# Side-chain requirements of a minibinder against a WG repeat-containing protein

## The starting design and its interface

The starting design was a three-helix minibinder of 68 residues, set against a WG repeat-containing protein from Flavobacteriia. All structures and binding outcomes described here were computed, and none was measured.

Target sequence: MKKYLLLLLLSVSLNGMAQEKNHYKKVFNYGEYKTDWALVQNITGTYGFINKEGKEVVPAIYLKIYPFETHKNKKYALIKNVAGAYGFIDENGQEAVKAIYWKKEEATQQLTMLTKK

Starting binder sequence: MSEMKKMLRKEVVEIFEEYGVKIGEEKADSAVRLLAVYAESLKGLSEEEKRMRLTLYLMGLIVVVASQ

Co-folded model of the target and the binder:
Amino acid sequence: MKKYLLLLLLSVSLNGMAQEKNHYKKVFNYGEYKTDWALVQNITGTYGFINKEGKEVVPAIYLKIYPFETHKNKKYALIKNVAGAYGFIDENGQEAVKAIYWKKEEATQQLTMLTKK
Amino acid sequence: MSEMKKMLRKEVVEIFEEYGVKIGEEKADSAVRLLAVYAESLKGLSEEEKRMRLTLYLMGLIVVVASQ
Repeated sequence: MKKYLLLLLLSVSLNGMAQEKNHYKKVFNYGEYKTDWALVQNITGTYGFINKEGKEVVPAIYLKIYPFETHKNKKYALIKNVAGAYGFIDENGQEAVKAIYWKKEEATQQLTMLTKK
Repeated sequence: MSEMKKMLRKEVVEIFEEYGVKIGEEKADSAVRLLAVYAESLKGLSEEEKRMRLTLYLMGLIVVVASQ
């Protein structure tokens, strides 16, 4: 099956791929989501963020990134990946809630448990 | 370095074409990078779950690229 070949090849350590040049078709205004970050749209149509130095602080791999919202004095943004799963990113660009939940409500429950009351 | 990347690009192009979507070489190279970045995020999952999620991600990429 041809699709197994691609998945097999991706399971191998692939040096140099992380050094690939980013090709954005659009760079949005800084500050719309978070101070010093600009939403970017990759040529594939997926979204991420760059900082003012031009570094990719959130990989441009997401189908949709929602505005940051405050949860117990910390800010998180709901994300939906290309597979259709929900999670949350934090202010450092890390998936505080991994994008593995098929429903928004499931991801939100995880965020509630993560944040201290 | 280039040979593995060229193989992956070719596979991406062929898979997209199986679903009726023509993807240019530049976008195919970008898709390979996105798949590699996503695959790294799946570390720690079982091989079965990794394959399922990578397959769903690839299908989602086909839809997103086709929608442009």

The binder's first helix lay against the target's N-terminal segment, at L5, M17 and E20. Its second helix ran past target N42, I43 and T44 toward P59 and I61, while its third reached target V82, A83, I100 and W102. Each subsequent design made one change to the parent sequence, meaning the best sequence found up to that point. Only changes predicted to improve binding were carried forward.

## The third helix and the target loop around I43

The first design made the change T55M in the third helix, where the threonine had no consistent contact with the target. Predicted binding moved in neither direction. The methionine reached target K3 and L7, while binder S41 lost its backbone hydrogen bond to target K98, so gains and losses may have cancelled.

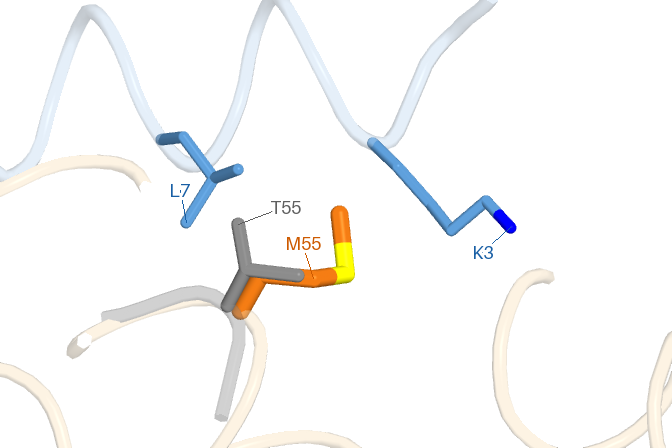
The T55M change, with the old side chain in gray, the new one in orange and target K3 and L7 in blue. Only one of the repeated predictions is pictured each time, with dashes for its possible hydrogen bonds; some don't hold up in repeat predictions, and the text doesn't count them.

G60E placed a charged side chain where the glycine had only grazed target V82. The binder carrying it roughly matched the parent sequence in predicted binding. The glutamate rested against target V82 and A83, but these nonpolar residues offer a carboxylate no partner, which may explain why the added contact brought no benefit.

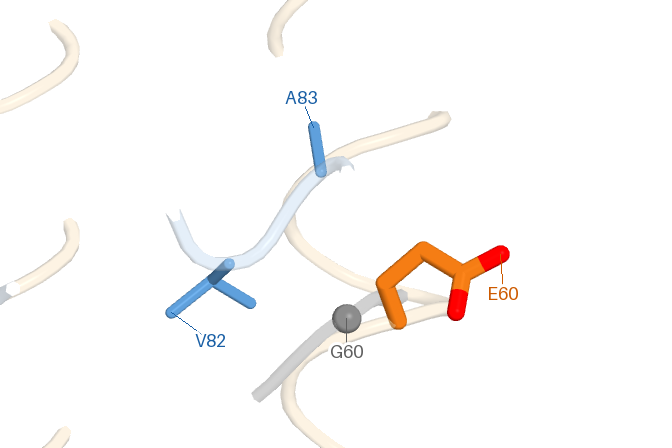
The G60E change beside target V82 and A83.

In the second helix, E26Y replaced a glutamate that hydrogen-bonded to target H23 and lay against both H23 and I43. Introducing it produced no appreciable shift in modelled binding. The tyrosine made only glancing contact with target I43, which suggested that the glutamate's interactions had contributed little.

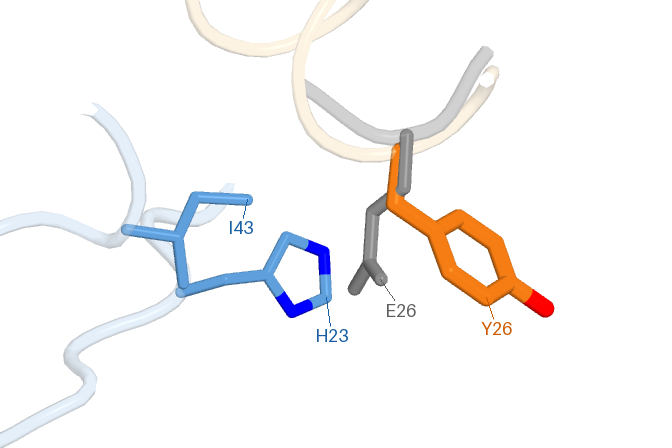
The E26Y change with target H23 and I43.

One turn along, S30E lengthened a residue that hydrogen-bonded to target N42 and touched I43. Once it was introduced, the design became a tighter binder in the prediction and was adopted as the parent sequence. The glutamate kept the bond to target N42 and lay along N42, I43 and T44. Wider coverage of this loop, with the polar pairing intact, probably outweighed losses elsewhere, including the salt bridge from binder R33 to target E56.

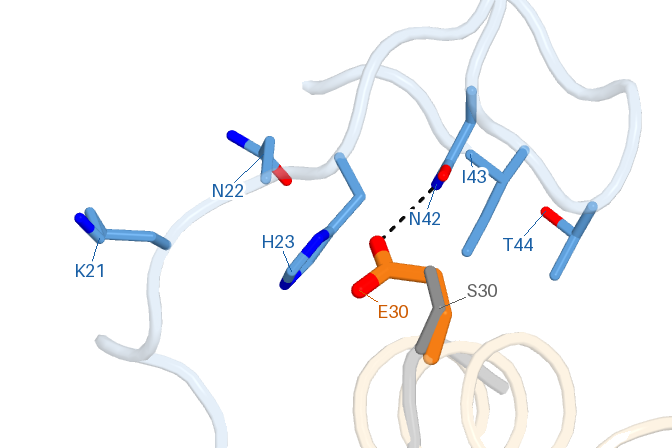
The S30E change among target H23, N42, I43 and T44.

## The I100 and W102 patch and the surface around T44

L56S put a small polar residue in place of a third-helix leucine that sat against target A83 and W102. The direction of predicted binding was steeply downward. The serine scarcely reached target A83, and both it and binder R53 were out of contact with W102. The likely cost was the loss of nonpolar cover over the target's tryptophan.

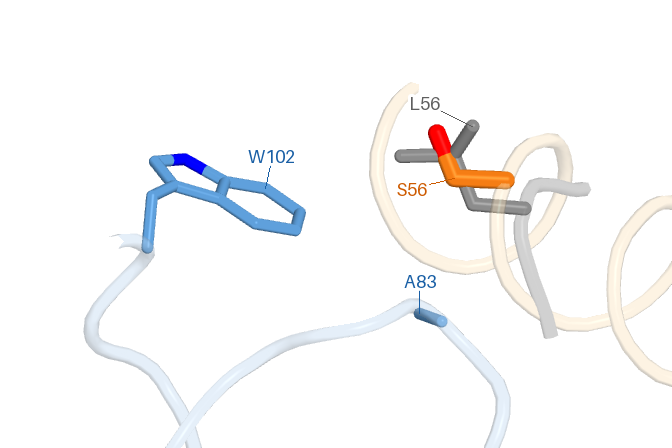
The L56S change with target A83 and W102.

R53I altered the neighbouring arginine, which lay across target I100 and W102 and hydrogen-bonded to the backbone of I100. This binder was predicted to underperform the parent sequence. The isoleucine found no lasting contact, and the binder shifted on the target, with its K50 and L54 leaving target L10. A short, branched side chain seemed unable to span the gap, although the shift made it hard to assign a single cause.

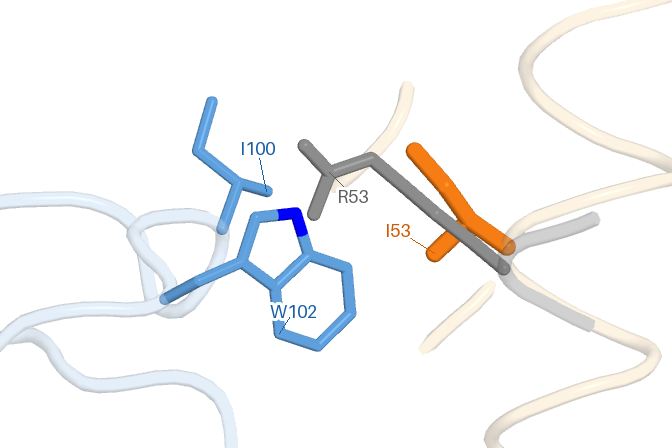
The R53I change with target I100 and W102.

R53A reduced the same arginine, the partner of target I100 and W102, to a methyl side chain. Its introduction brought a large decline in computed binding. The alanine did not engage the target, and binder L56 and Y57 both came away from target A83. Position 53 therefore appeared to support its neighbours' packing as well as making contacts of its own.

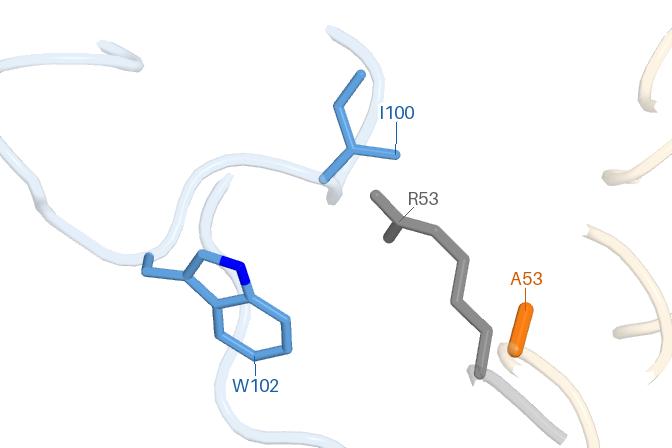
The R53A change near target I100 and W102.

R53Y presented an aromatic ring to target I100 and W102 in place of the arginine. With it, the design became a weaker binder in the model. The tyrosine reproduced both packing contacts and the bond to the I100 backbone, yet the binder settled differently, giving up contacts with target L10 and A83 while its Y38 gained hydrogen bonds. The large, rigid side chain may have fitted only at the expense of the surrounding interface.

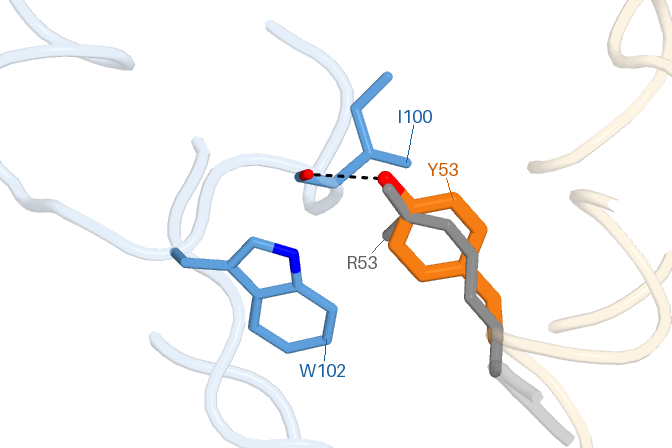
The R53Y change beside target I100 and W102.

In the second helix, A31H enlarged an alanine that had just brushed target T44. Predicted binding fell sharply. The histidine did lie against T44, and further contacts appeared with target N81 and K98, so the contacts did not explain the result. Crowding, or the cost of burying a polar ring, was a possible cause.

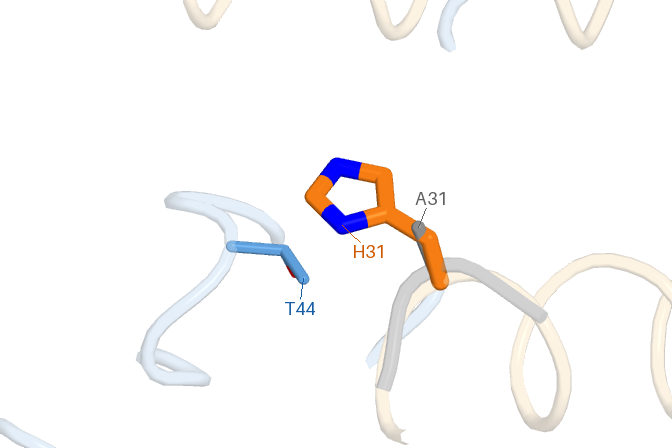
The A31H change next to target T44.

R53V substituted a small branched residue for the arginine that spanned target I100 and W102. The resulting binder fell far short of the parent sequence in predicted binding. The valine only skimmed target I100, while binder L54 lost target L10 and binder L56 and Y57 lost A83. As with alanine and isoleucine, hydrophobicity apparently could not compensate for insufficient reach.

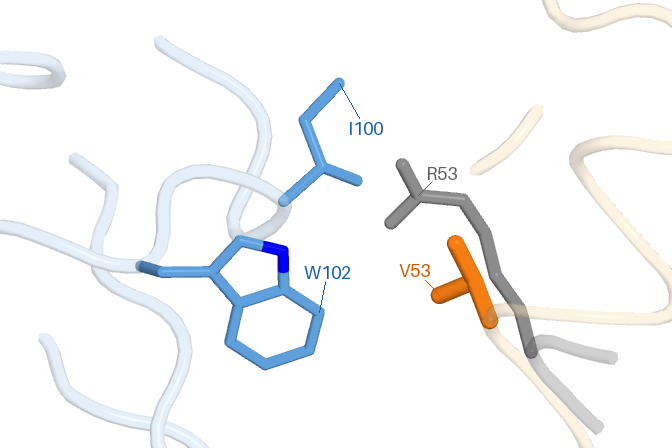
The R53V change with target I100 and W102.

L56W enlarged the leucine that contacted target A83 and W102. Introducing the tryptophan led to a decline in modelled binding. It still met target W102 but no longer A83, and binder R53 lost its own contact with W102. The indole may have been too bulky to share the patch, although the nonpolar contact it retained could explain why it cost less than serine.

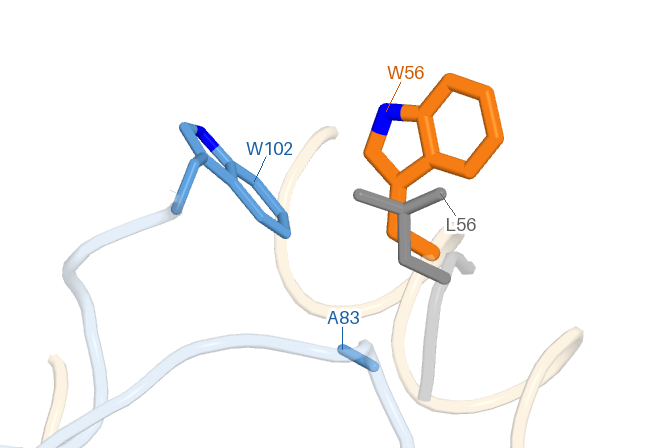
The L56W change beside target A83 and W102.

E30Y replaced the glutamate acquired earlier, which hydrogen-bonded to target N42 and lay along N42, I43 and T44. Once this change was made, the design was predicted to be a much weaker binder. The tyrosine covered the same residues but did not form the hydrogen bond. Since serine and glutamate had both formed it, a suitably placed polar group seemed to matter here beyond coverage alone.

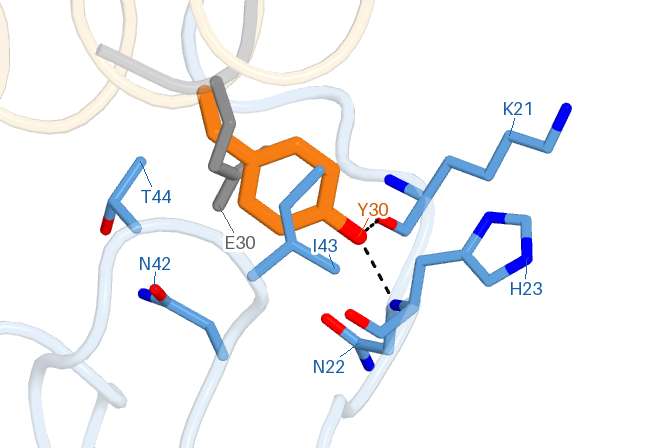
The E30Y change among target H23, N42, I43 and T44.

Near the end of the third helix, V65Y altered a valine that, in the parent sequence, was in only marginal contact with target T44. The computed effect on binding was strongly negative. The tyrosine engaged T44 no more closely, so the local contacts offered no explanation. Binder K50 and L54 both lost target L10, raising the possibility that the ring disturbed the seating of the helix.

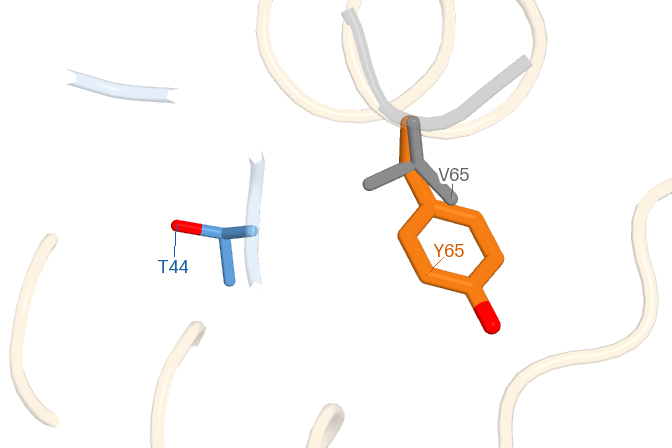
The V65Y change near target T44.

R53F exchanged the arginine, with its packing against target I100 and W102 and its bond to the I100 backbone, for a wholly nonpolar ring. This binder underperformed the parent sequence in the prediction. The phenylalanine kept the packing but could not supply the hydrogen bond. Because tyrosine had kept that bond and also fared poorly, ring size or fit may have mattered alongside polarity.

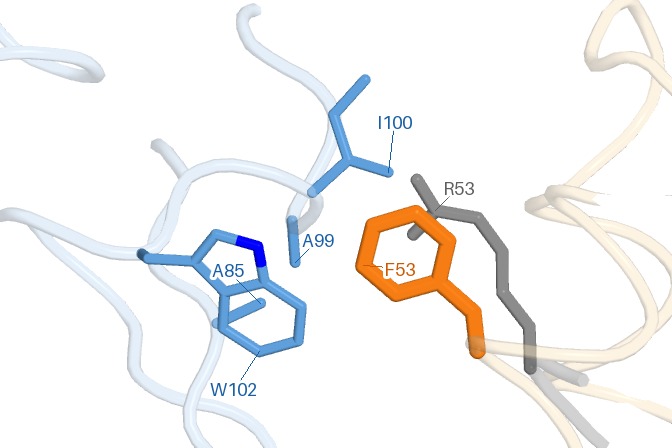
The R53F change with target A85, A99, I100 and W102.

## The surface between target T44 and I61

L34I rearranged the branching of a second-helix leucine that bridged target T44 and I61. Introducing it gave an improvement in predicted binding, and it joined S30E in the parent sequence. The isoleucine touched the same residues, and the differences lay elsewhere. Binder E30 gained a hydrogen bond to target H23, binder R33 recovered its salt bridge to target E56, and binder S41 formed a backbone bond to target K98. A subtle reseating of the helix may have favored these polar contacts, even though binder R53 lost target W102 and its bond to the I100 backbone.

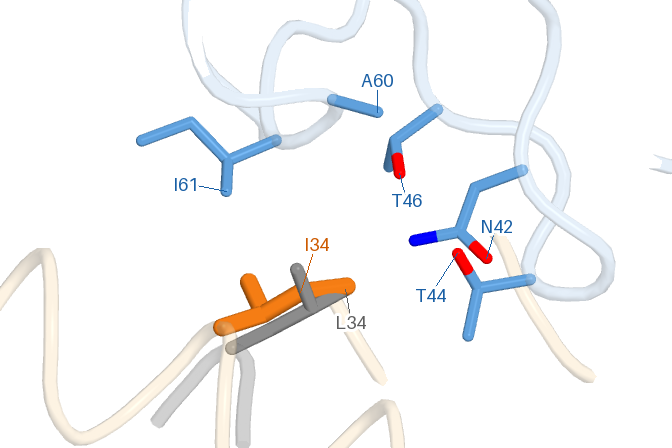
The L34I change among target T44, T46, A60 and I61.

I34Q then put an amide where the isoleucine had rested on target T44 and I61. With the glutamine in place, the design became a weaker binder in the model. The new residue hydrogen-bonded to target T44, T46 and the backbone of A60, but gave up the contact with I61. Such bonds largely replace ones already made to water, and they probably did not repay the lost nonpolar packing.

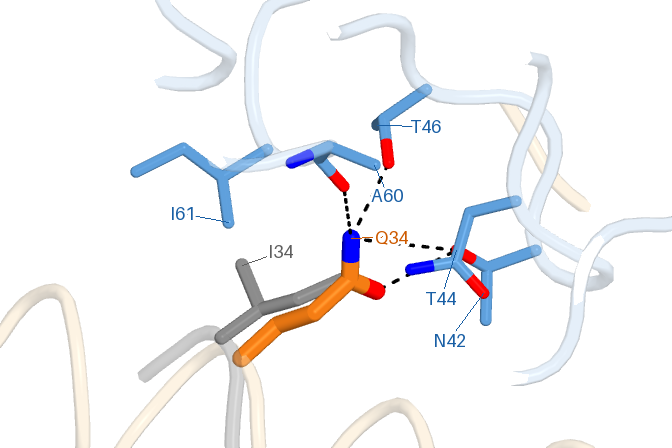
The I34Q change among target T44, T46, A60 and I61.

## The third helix against target I100 and V82

R53H was made in the parent sequence carrying S30E and L34I, in which the arginine touched only target I100. The direction of predicted binding was upward, and the change was retained. The histidine lay against both I100 and W102, while in the adjoining binder loop L45 met target I100 and K43 formed a backbone hydrogen bond to target K98. A compact polar ring may have offered the coverage that the aliphatic residues lacked without the bulk of phenylalanine or tyrosine. Those alternatives had been tested before L34I, however, so the comparison was indirect.

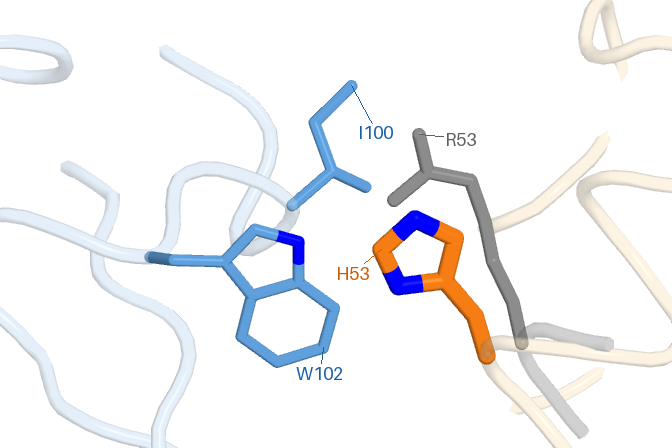
The R53H change beside target I100 and W102.

Y57A removed a ring that lay against target I61, N81 and V82, together with the hydroxyl that bonded to the I61 backbone. For the binder carrying it, no bound arrangement could be predicted with confidence, and it ranked far below the parent sequence in expected binding. New contacts could therefore not be assigned. The tyrosine had probably acted as an anchor, joining separate stretches of the target chain through both packing and a directional bond.

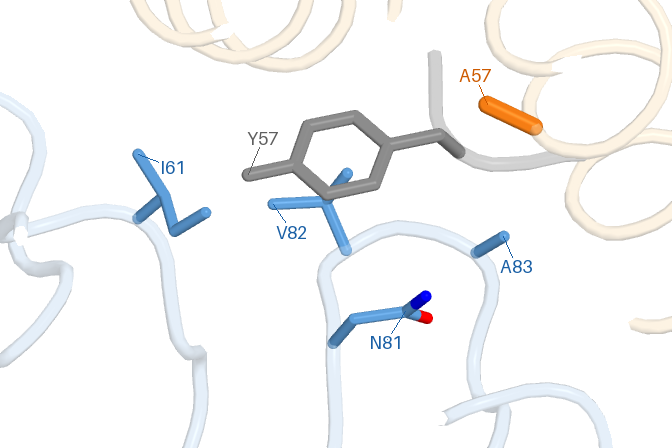
The Y57A change with target I61, N81, V82 and A83.

## The interface as a whole

The best design combined S30E, L34I and R53H. It was predicted to bind far better than the starting design, and its interface was modelled with confidence.

Final binder sequence: MSEMKKMLRKEVVEIFEEYGVKIGEEKADEAVRILAVYAESLKGLSEEEKRMHLTLYLMGLIVVVASQ

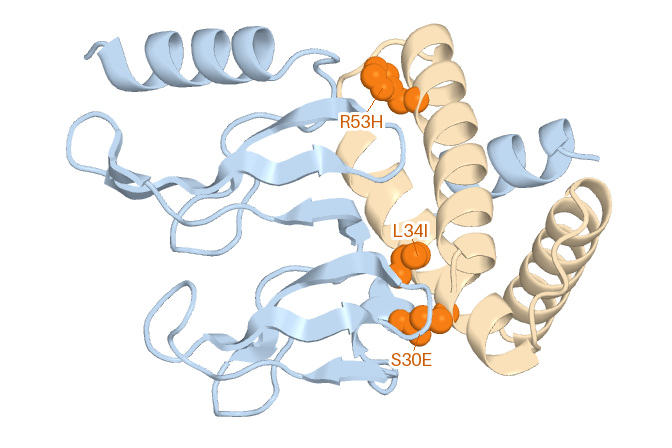
The whole final complex, with the target in pale blue, the binder in pale orange and the side chains changed by S30E, L34I and R53H as orange spheres.

In this complex the target's leucine-rich N-terminal helix was met by nonpolar residues from all three binder helices, among them L8, I15, L35 and L54. At the binder's C-terminus, Q68 hydrogen-bonded to target K25 and the backbone of I43 and T44. These binder positions were never varied, so their individual contributions remained unknown.

Among the positions tested, the predictions placed most weight on binder residues 30, 34, 53, 56 and 57. In the second helix they favored a glutamate at 30, long enough to lie along the target loop while bonding to N42, and a nonpolar residue at 34, preferably isoleucine, between target T44 and I61. In the third helix they favored histidine at 53 against target I100 and W102, with arginine next best, a medium-sized hydrophobic residue such as leucine at 56, and a tyrosine at 57 to pack against the target and bond to the backbone of its I61.

The predictions disfavored short aliphatic residues or larger aromatic rings at binder position 53, serine or tryptophan at 56, glutamine at 34, tyrosine at 30 and removal of the ring at 57. They also argued against bulky rings at 31 and 65, despite the slight contact made there, whereas the changes tried at 26, 55 and 60 made little difference. Overall, they favored side chains matched to each site in size and polarity over the simple addition of contacts.